The target is a bacterial DUF2442 domain-containing protein.

Target sequence: MNFSTIEIETPDIVQVAINEEDLTVELSDGRTITVPIAWFPRLVHATERERANWRLIAGGKGIHWPDLDEDISVQALILGKPSQESPESLKKWLDSHKKKT

Starting binder sequence: ERRNRLEVRRRLSEDGKYLVLDARVRNPDGEKLWYFNAQQEVDPSLSEAEILAKYRRMARRQIARYADKIEAALAQ

All structures and binding effects here are computed, not measured.

The first variant puts methionine in place of Arg61 and proline in place of Arg65 on the binder's helix. Both arginines form salt bridges with target Glu26, and Arg65 also rests against target Thr24. The pair is predicted to be strongly affinity-reducing. No reliable complex emerges, so the starting design remains the baseline, the best design so far. Lost charge pairing could be responsible, as could proline's disruption of the helix.

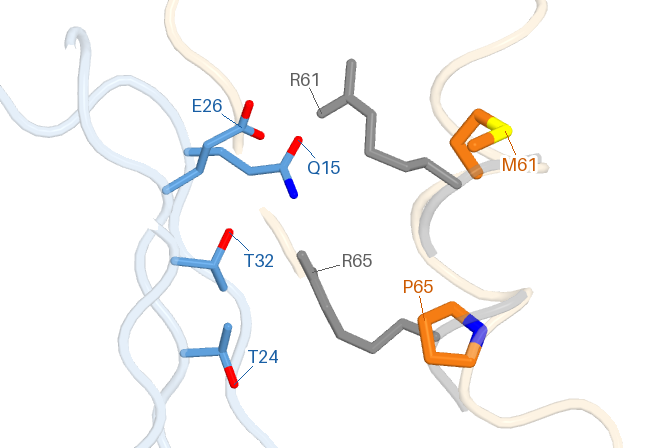
Methionine at 61 and proline at 65 near target Gln15, Thr24, Glu26 and Thr32, with old side chains gray, new ones orange and target residues blue. Throughout, dashed lines are the polar contacts of just the one model drawn; some don't hold up in repeat predictions, and the text doesn't count them.

Next comes tryptophan in place of Tyr66, a helix residue lying against target Ala17. In the model, this renders the binder far less sticky toward the target, and the edit is dropped. The binder finds no convincing placement, perhaps because the larger double ring cannot fit where tyrosine does.

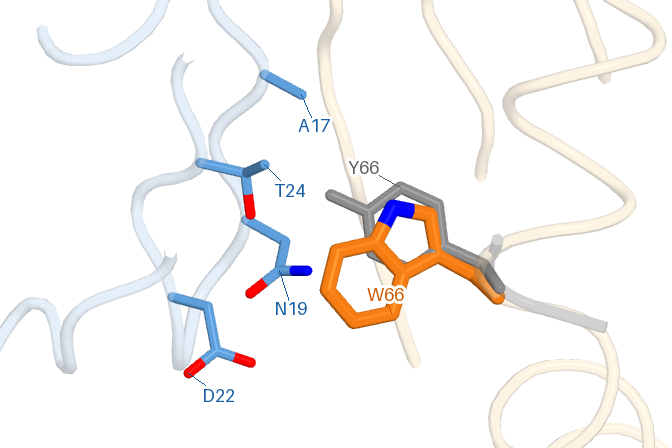
Tryptophan at 66 with target Ala17, Asn19, Asp22 and Thr24.

Phenylalanine in place of Tyr18 is paired with glutamate in place of Lys69. Tyr18, on the binder's second strand, touches target Trp54 and hydrogen-bonds to the backbone of target Leu56, while Lys69, on the helix, pairs with target Glu21. The calculations indicate that these edits strongly disfavor complex formation, so the baseline stands. No dependable pose is found. Phenylalanine lacks tyrosine's hydrogen-bonding hydroxyl, and glutamate may repel Glu21, but the two effects cannot be separated.

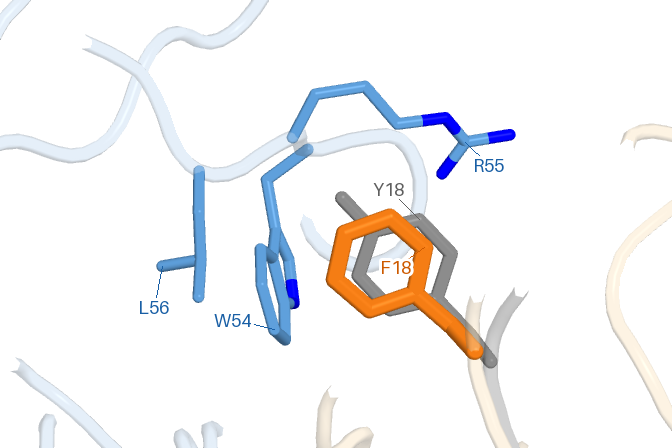
Phenylalanine at 18 with target Trp54, Arg55 and Leu56.

Another variant has isoleucine in place of Glu41, on the third strand, and serine in place of Met58, on the helix. The old residues lie against target Leu56 and Gln15, respectively. The predicted effect on binding is highly unfavorable, and neither edit is kept. Ile41 retains the Leu56 contact and adds packing and a backbone hydrogen bond with target Val14, but Ser58 only grazes Gln15. Binder Arg61 and Gln62 also lose their bonds to target Glu26, and binder Tyr18 its bond to Leu56. These losses may outweigh the local gains.

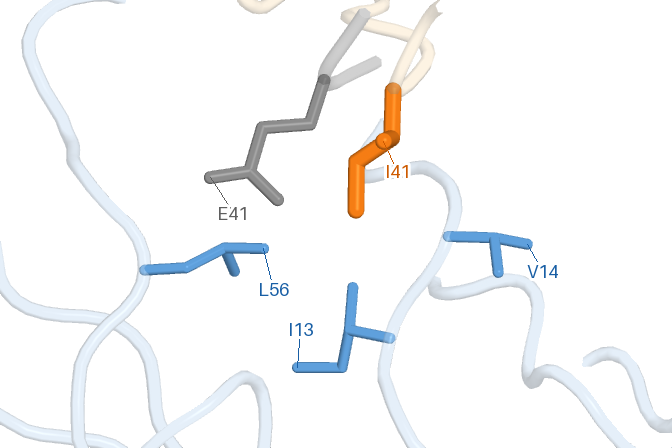
Isoleucine at 41 with target Ile13, Val14 and Leu56.

Glutamate in place of Arg65 changes the helix residue that contacts target Thr24 and Glu26. The prediction marks it as sharply affinity-reducing, and it is set aside. There is no trustworthy complex to inspect, but the charge reversal probably turns attraction to Glu26 into repulsion.

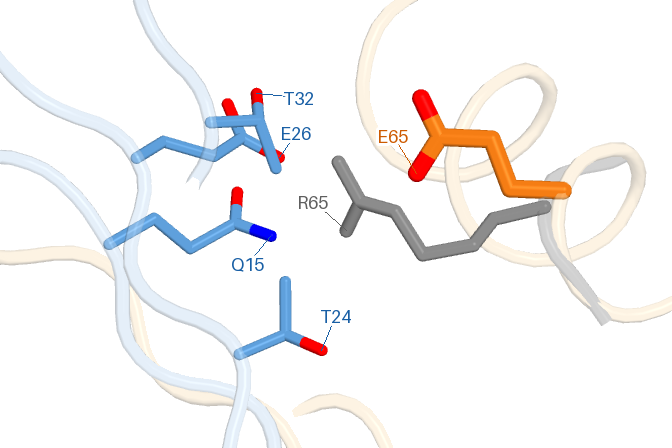
Glutamate at 65, laid onto the earlier design's pose, with target Gln15, Thr24, Glu26 and Thr32.

Glycine in place of Ala38 comes with phenylalanine in place of Gln62. Ala38, on the third strand, sits against target Ala17, and Gln62, on the helix, hydrogen-bonds to target Gln15 and Glu26. The binder is expected to be much less sticky, leaving the baseline unchanged. Its position on the target becomes uncertain. Glycine removes a packing methyl group and may loosen the strand, while phenylalanine cannot make glutamine's hydrogen bonds; either could matter.

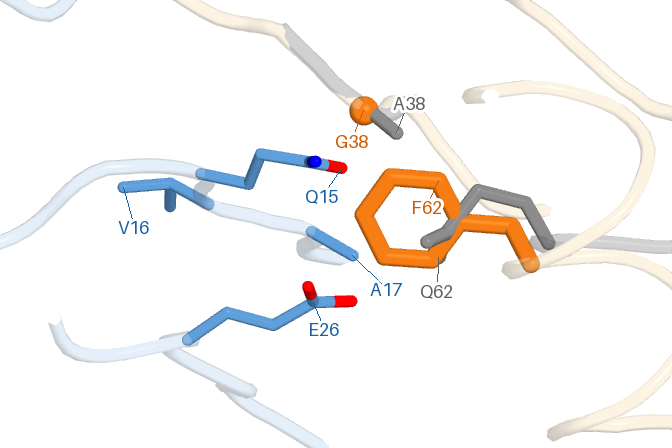
Glycine at 38 and phenylalanine at 62 with target Gln15, Val16, Ala17 and Glu26.

Now the edit is proline in place of Glu41, the strand residue touching target Leu56. The calculations indicate that it favors complex formation, and this variant becomes the baseline. Pro41 packs against both Val14 and Leu56 of the target, and binder Tyr18 now packs against Leu56 too. A compact nonpolar ring plausibly suits this hydrophobic patch better than a charged side chain. Isoleucine reached the same residues, so its poor showing may stem from the accompanying serine or from its different shape.

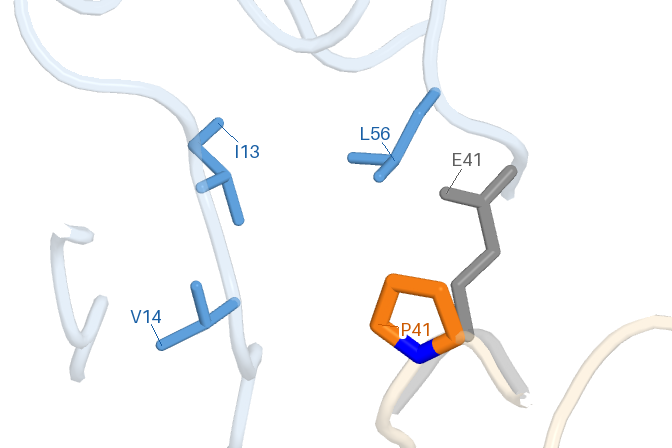
Proline at 41 with target Ile13, Val14 and Leu56.

Histidine in place of Tyr35 is combined with tyrosine in place of Lys69. Tyr35, on the third strand, contacts target Asn19, Glu20 and Glu48 and hydrogen-bonds to target Arg51; Lys69 pairs with target Glu21. The computed effect on binding is very unfavorable, and both edits are discarded. His35 keeps only the Glu48 contact, while Tyr69 trades the salt bridge for hydrogen bonds to target Glu21 and Asp22. The shorter reach at 35 is a plausible cause, though it is not tested alone.

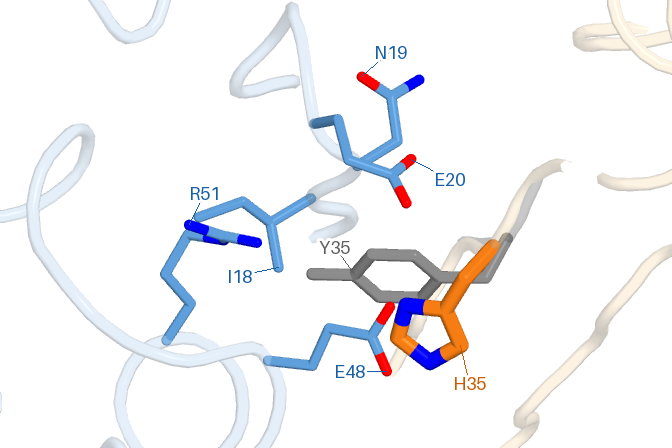
Histidine at 35 with target Ile18, Asn19, Glu20, Glu48 and Arg51.

The following variant has tryptophan in place of Asn37, a third-strand residue that pairs backbone to backbone with target Ile18 and touches target Ala52. It is predicted to be heavily affinity-reducing and is not retained. Trp37 preserves both contacts, while binder Gln39 loses its hydrogen bond to the Ala52 backbone and binder Gln40 gains one to target Gln15. Crowding is possible, but these modest shifts hardly explain so large a drop.

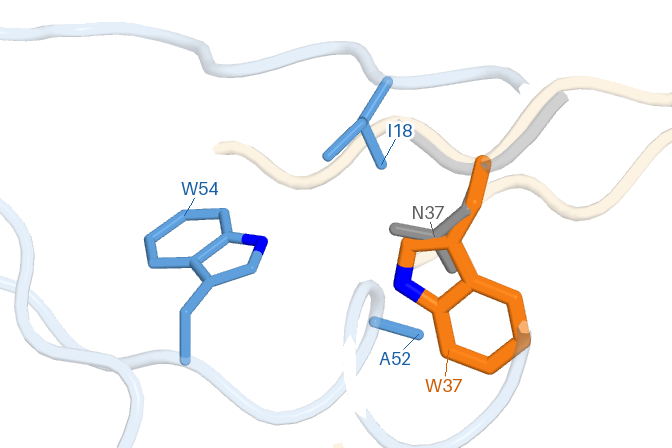
Tryptophan at 37 with target Ile18, Ala52 and Trp54.

Isoleucine in place of Arg65 again alters the partner of target Thr24 and Glu26. The modelled binder is far less sticky, so the baseline holds. Ile65 scarcely reaches Glu26, and binder Trp34 loses contact with target Asn19, although binder Gln40 gains a hydrogen bond to target Gln15. Together with the proline and glutamate results, this suggests that position 65 needs arginine's length and positive charge.

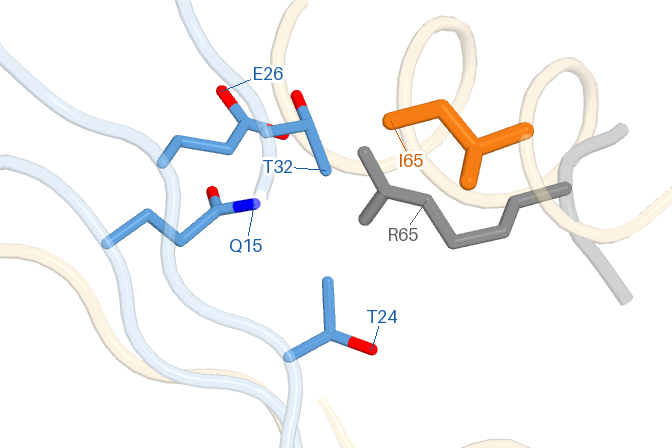
Isoleucine at 65 with target Gln15, Thr24, Glu26 and Thr32.

Two strand neighbors change together, with glutamine in place of Asn37 and leucine in place of Ala38. Asn37 contacts target Ile18 and Ala52, and Ala38 touches target Ala17. By calculation, the pair strongly disfavors complex formation, and it goes no further. No credible binding arrangement appears. Both side chains grow, which may keep the binder and target strands from closing up.

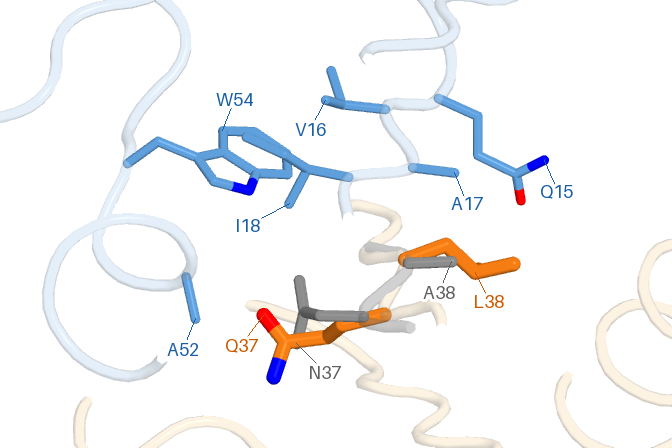
Glutamine at 37 and leucine at 38 with target Val16, Ala17, Ile18 and Ala52.

Next is threonine in place of Trp34, which lies against target Asn19 from the third strand. The expected effect on binding is severely unfavorable, and tryptophan stays. The model cannot settle on a complex. Threonine probably offers too little surface to cover Asn19, or to support the binder's own fold.

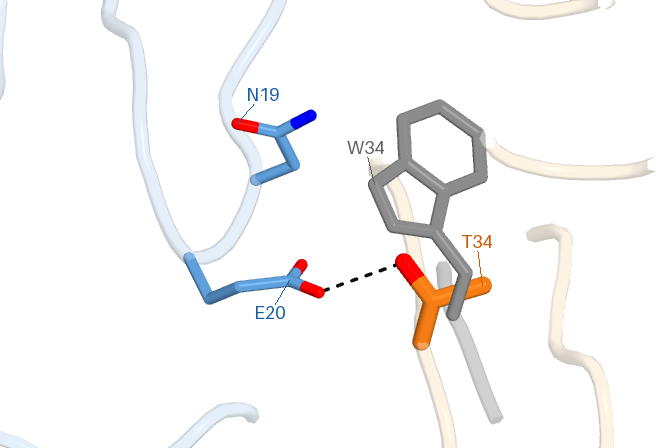
Threonine at 34 with target Asn19 and Glu20.

Glutamate in place of Ala38 accompanies leucine in place of Gln62, changing the residue against target Ala17 and the one bonded to target Gln15 and Glu26. This combination is computed to be strongly affinity-reducing and is left behind. It yields no reliable pose. Glutamate may force charge and bulk into a tight space, while leucine gives up side-chain hydrogen bonding. Neither position has been changed alone, so the cause remains open.

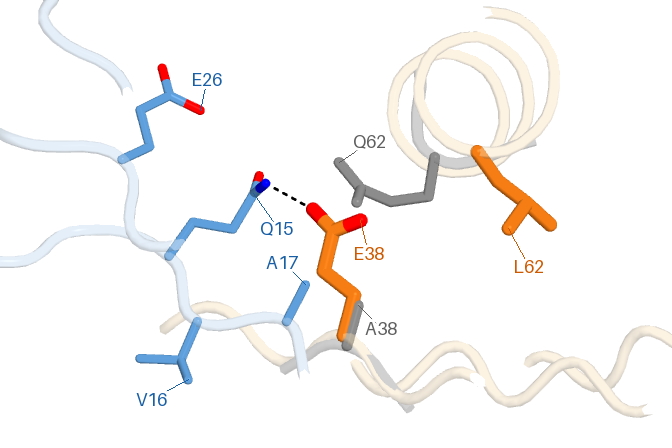
Glutamate at 38 and leucine at 62 with target Gln15, Val16, Ala17 and Glu26.

Leucine in place of Tyr18 is tried with glycine in place of Gln39. Tyr18 packs against target Trp54 and Leu56 and bonds to the latter's backbone. Gln39, on the third strand, pairs with the backbone of target Val16, hydrogen-bonds to that of target Ala52 and touches Trp54. The binder is predicted to become stickier, and both edits enter the baseline.

Leu18 keeps the packing without the hydrogen bond. Gly39 loses the Ala52 and Trp54 contacts but keeps the Val16 pairing and adds a backbone hydrogen bond to target Gln15, which binder Gln62 releases. Binder Asn37 now hydrogen-bonds to Trp54 and packs against target Ile18, and binder Phe36 meets target Asn19. Smaller side chains may let the strand settle closer, though neither edit can take sole credit.

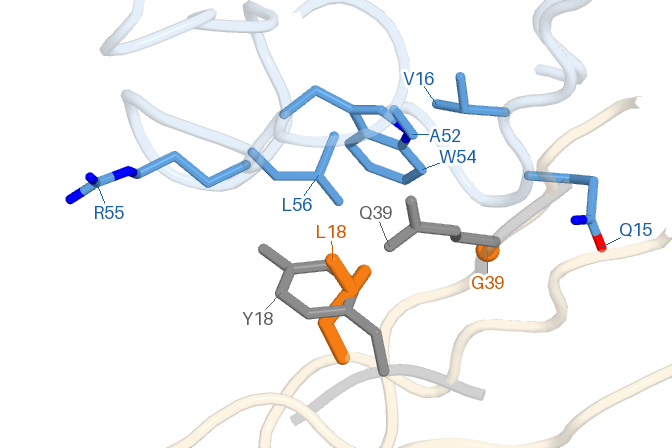
Leucine at 18 and glycine at 39 with target Gln15, Val16, Ala52, Trp54 and Leu56.

Then comes asparagine in place of Lys69, which in this baseline forms salt bridges with target Glu21 and Asp22. The calculations find it roughly neutral toward complex formation, and lysine is retained. Asn69 makes no lasting target contact, while binder Lys32 gains packing against target Glu48. The salt bridges seem dispensable, so their loss alone probably does not explain the earlier results with glutamate or tyrosine here.

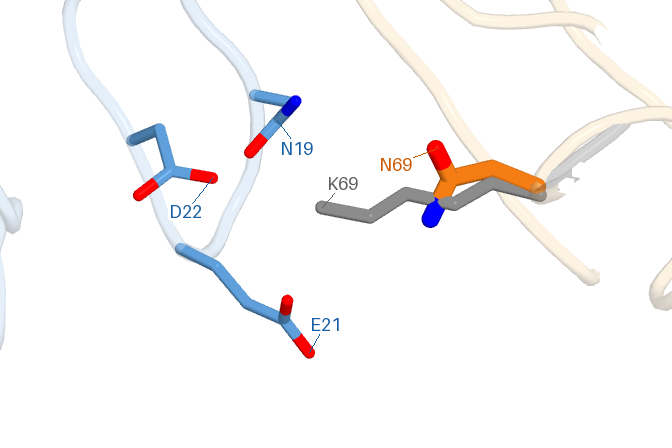
Asparagine at 69 with target Asn19, Glu21 and Asp22.

Tyrosine in place of the binder's Asp22 alters a second-strand residue that only brushes target Ala52. Its predicted effect on binding is markedly unfavorable, and it is not adopted. Tyr22 engages Ala52 no better, and the recently gained contacts of binder Phe36 and Asn37 disappear. The bulky ring may disturb the neighboring strand.

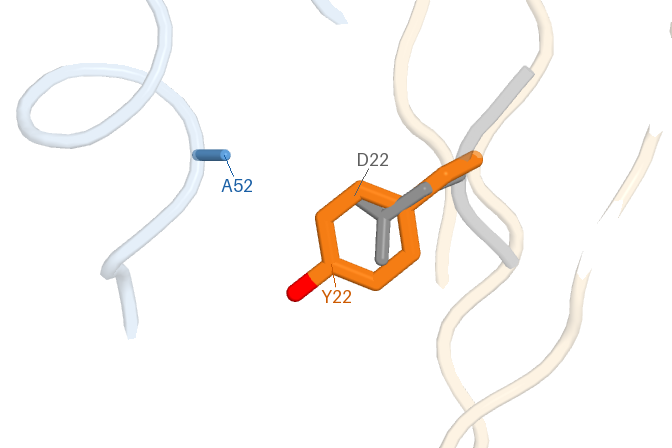
Tyrosine at binder position 22 with target Ala52.

Histidine in place of Leu18 revisits the residue packed against target Trp54 and Leu56. It is predicted to be affinity-enhancing and joins the baseline. His18 keeps those contacts, reaches target Arg55 and restores the hydrogen bond to the Leu56 backbone. In a binder loop, Glu14 now hydrogen-bonds to target Asn53 and Asp15 touches Arg55, although binder Asn37 loses its packing against target Ile18. A compact polar ring seems to combine packing with hydrogen bonding that leucine cannot supply.

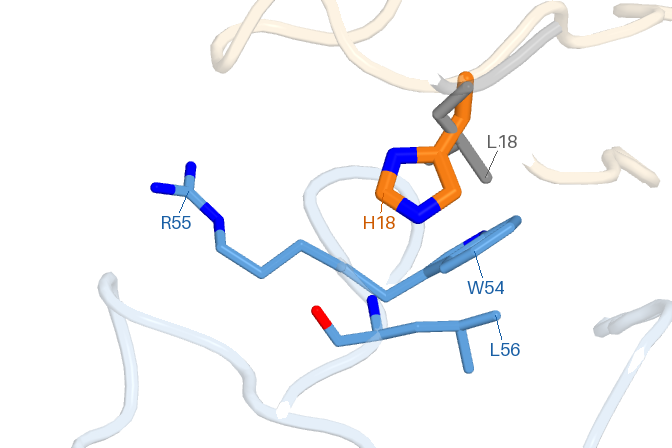
Histidine at 18 with target Trp54, Arg55 and Leu56.

The best design overall therefore carries histidine in place of Tyr18, glycine in place of Gln39 and proline in place of Glu41. It has a confidently modelled interface and is predicted to bind far better than the starting design.

Final binder sequence: ERRNRLEVRRRLSEDGKHLVLDARVRNPDGEKLWYFNAGQPVDPSLSEAEILAKYRRMARRQIARYADKIEAALAQ

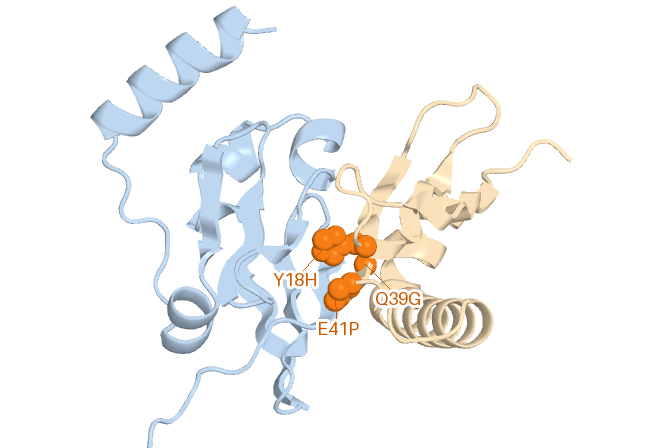
The whole final complex, with the target pale blue, the binder pale orange and side chains that differ from the start as orange spheres.

For this target, the predictions favor a binder strand whose backbone pairs with target Val16 and Ile18. Its central side chains are best kept small: Asn37 near target Trp54, Ala38 against target Ala17, and Gly39, though the evidence for the last two comes from paired edits. Large aromatics flank them, with binder Trp34 on target Asn19 and binder Tyr35 on target Glu48. Around target Leu56, the models prefer nonpolar proline at binder position 41 and, at 18, a ring that both packs and hydrogen-bonds.

On the binder's helix, the predictions favor positive and polar partners for target Glu26, most clearly Arg65, alongside Arg61 and Gln62, with Tyr66 covering target Ala17. The charge at 69 appears optional. They argue against extra bulk at binder positions 22, 37 and 66, shrinking Trp34, and replacing Arg65 with an acidic or nonpolar residue.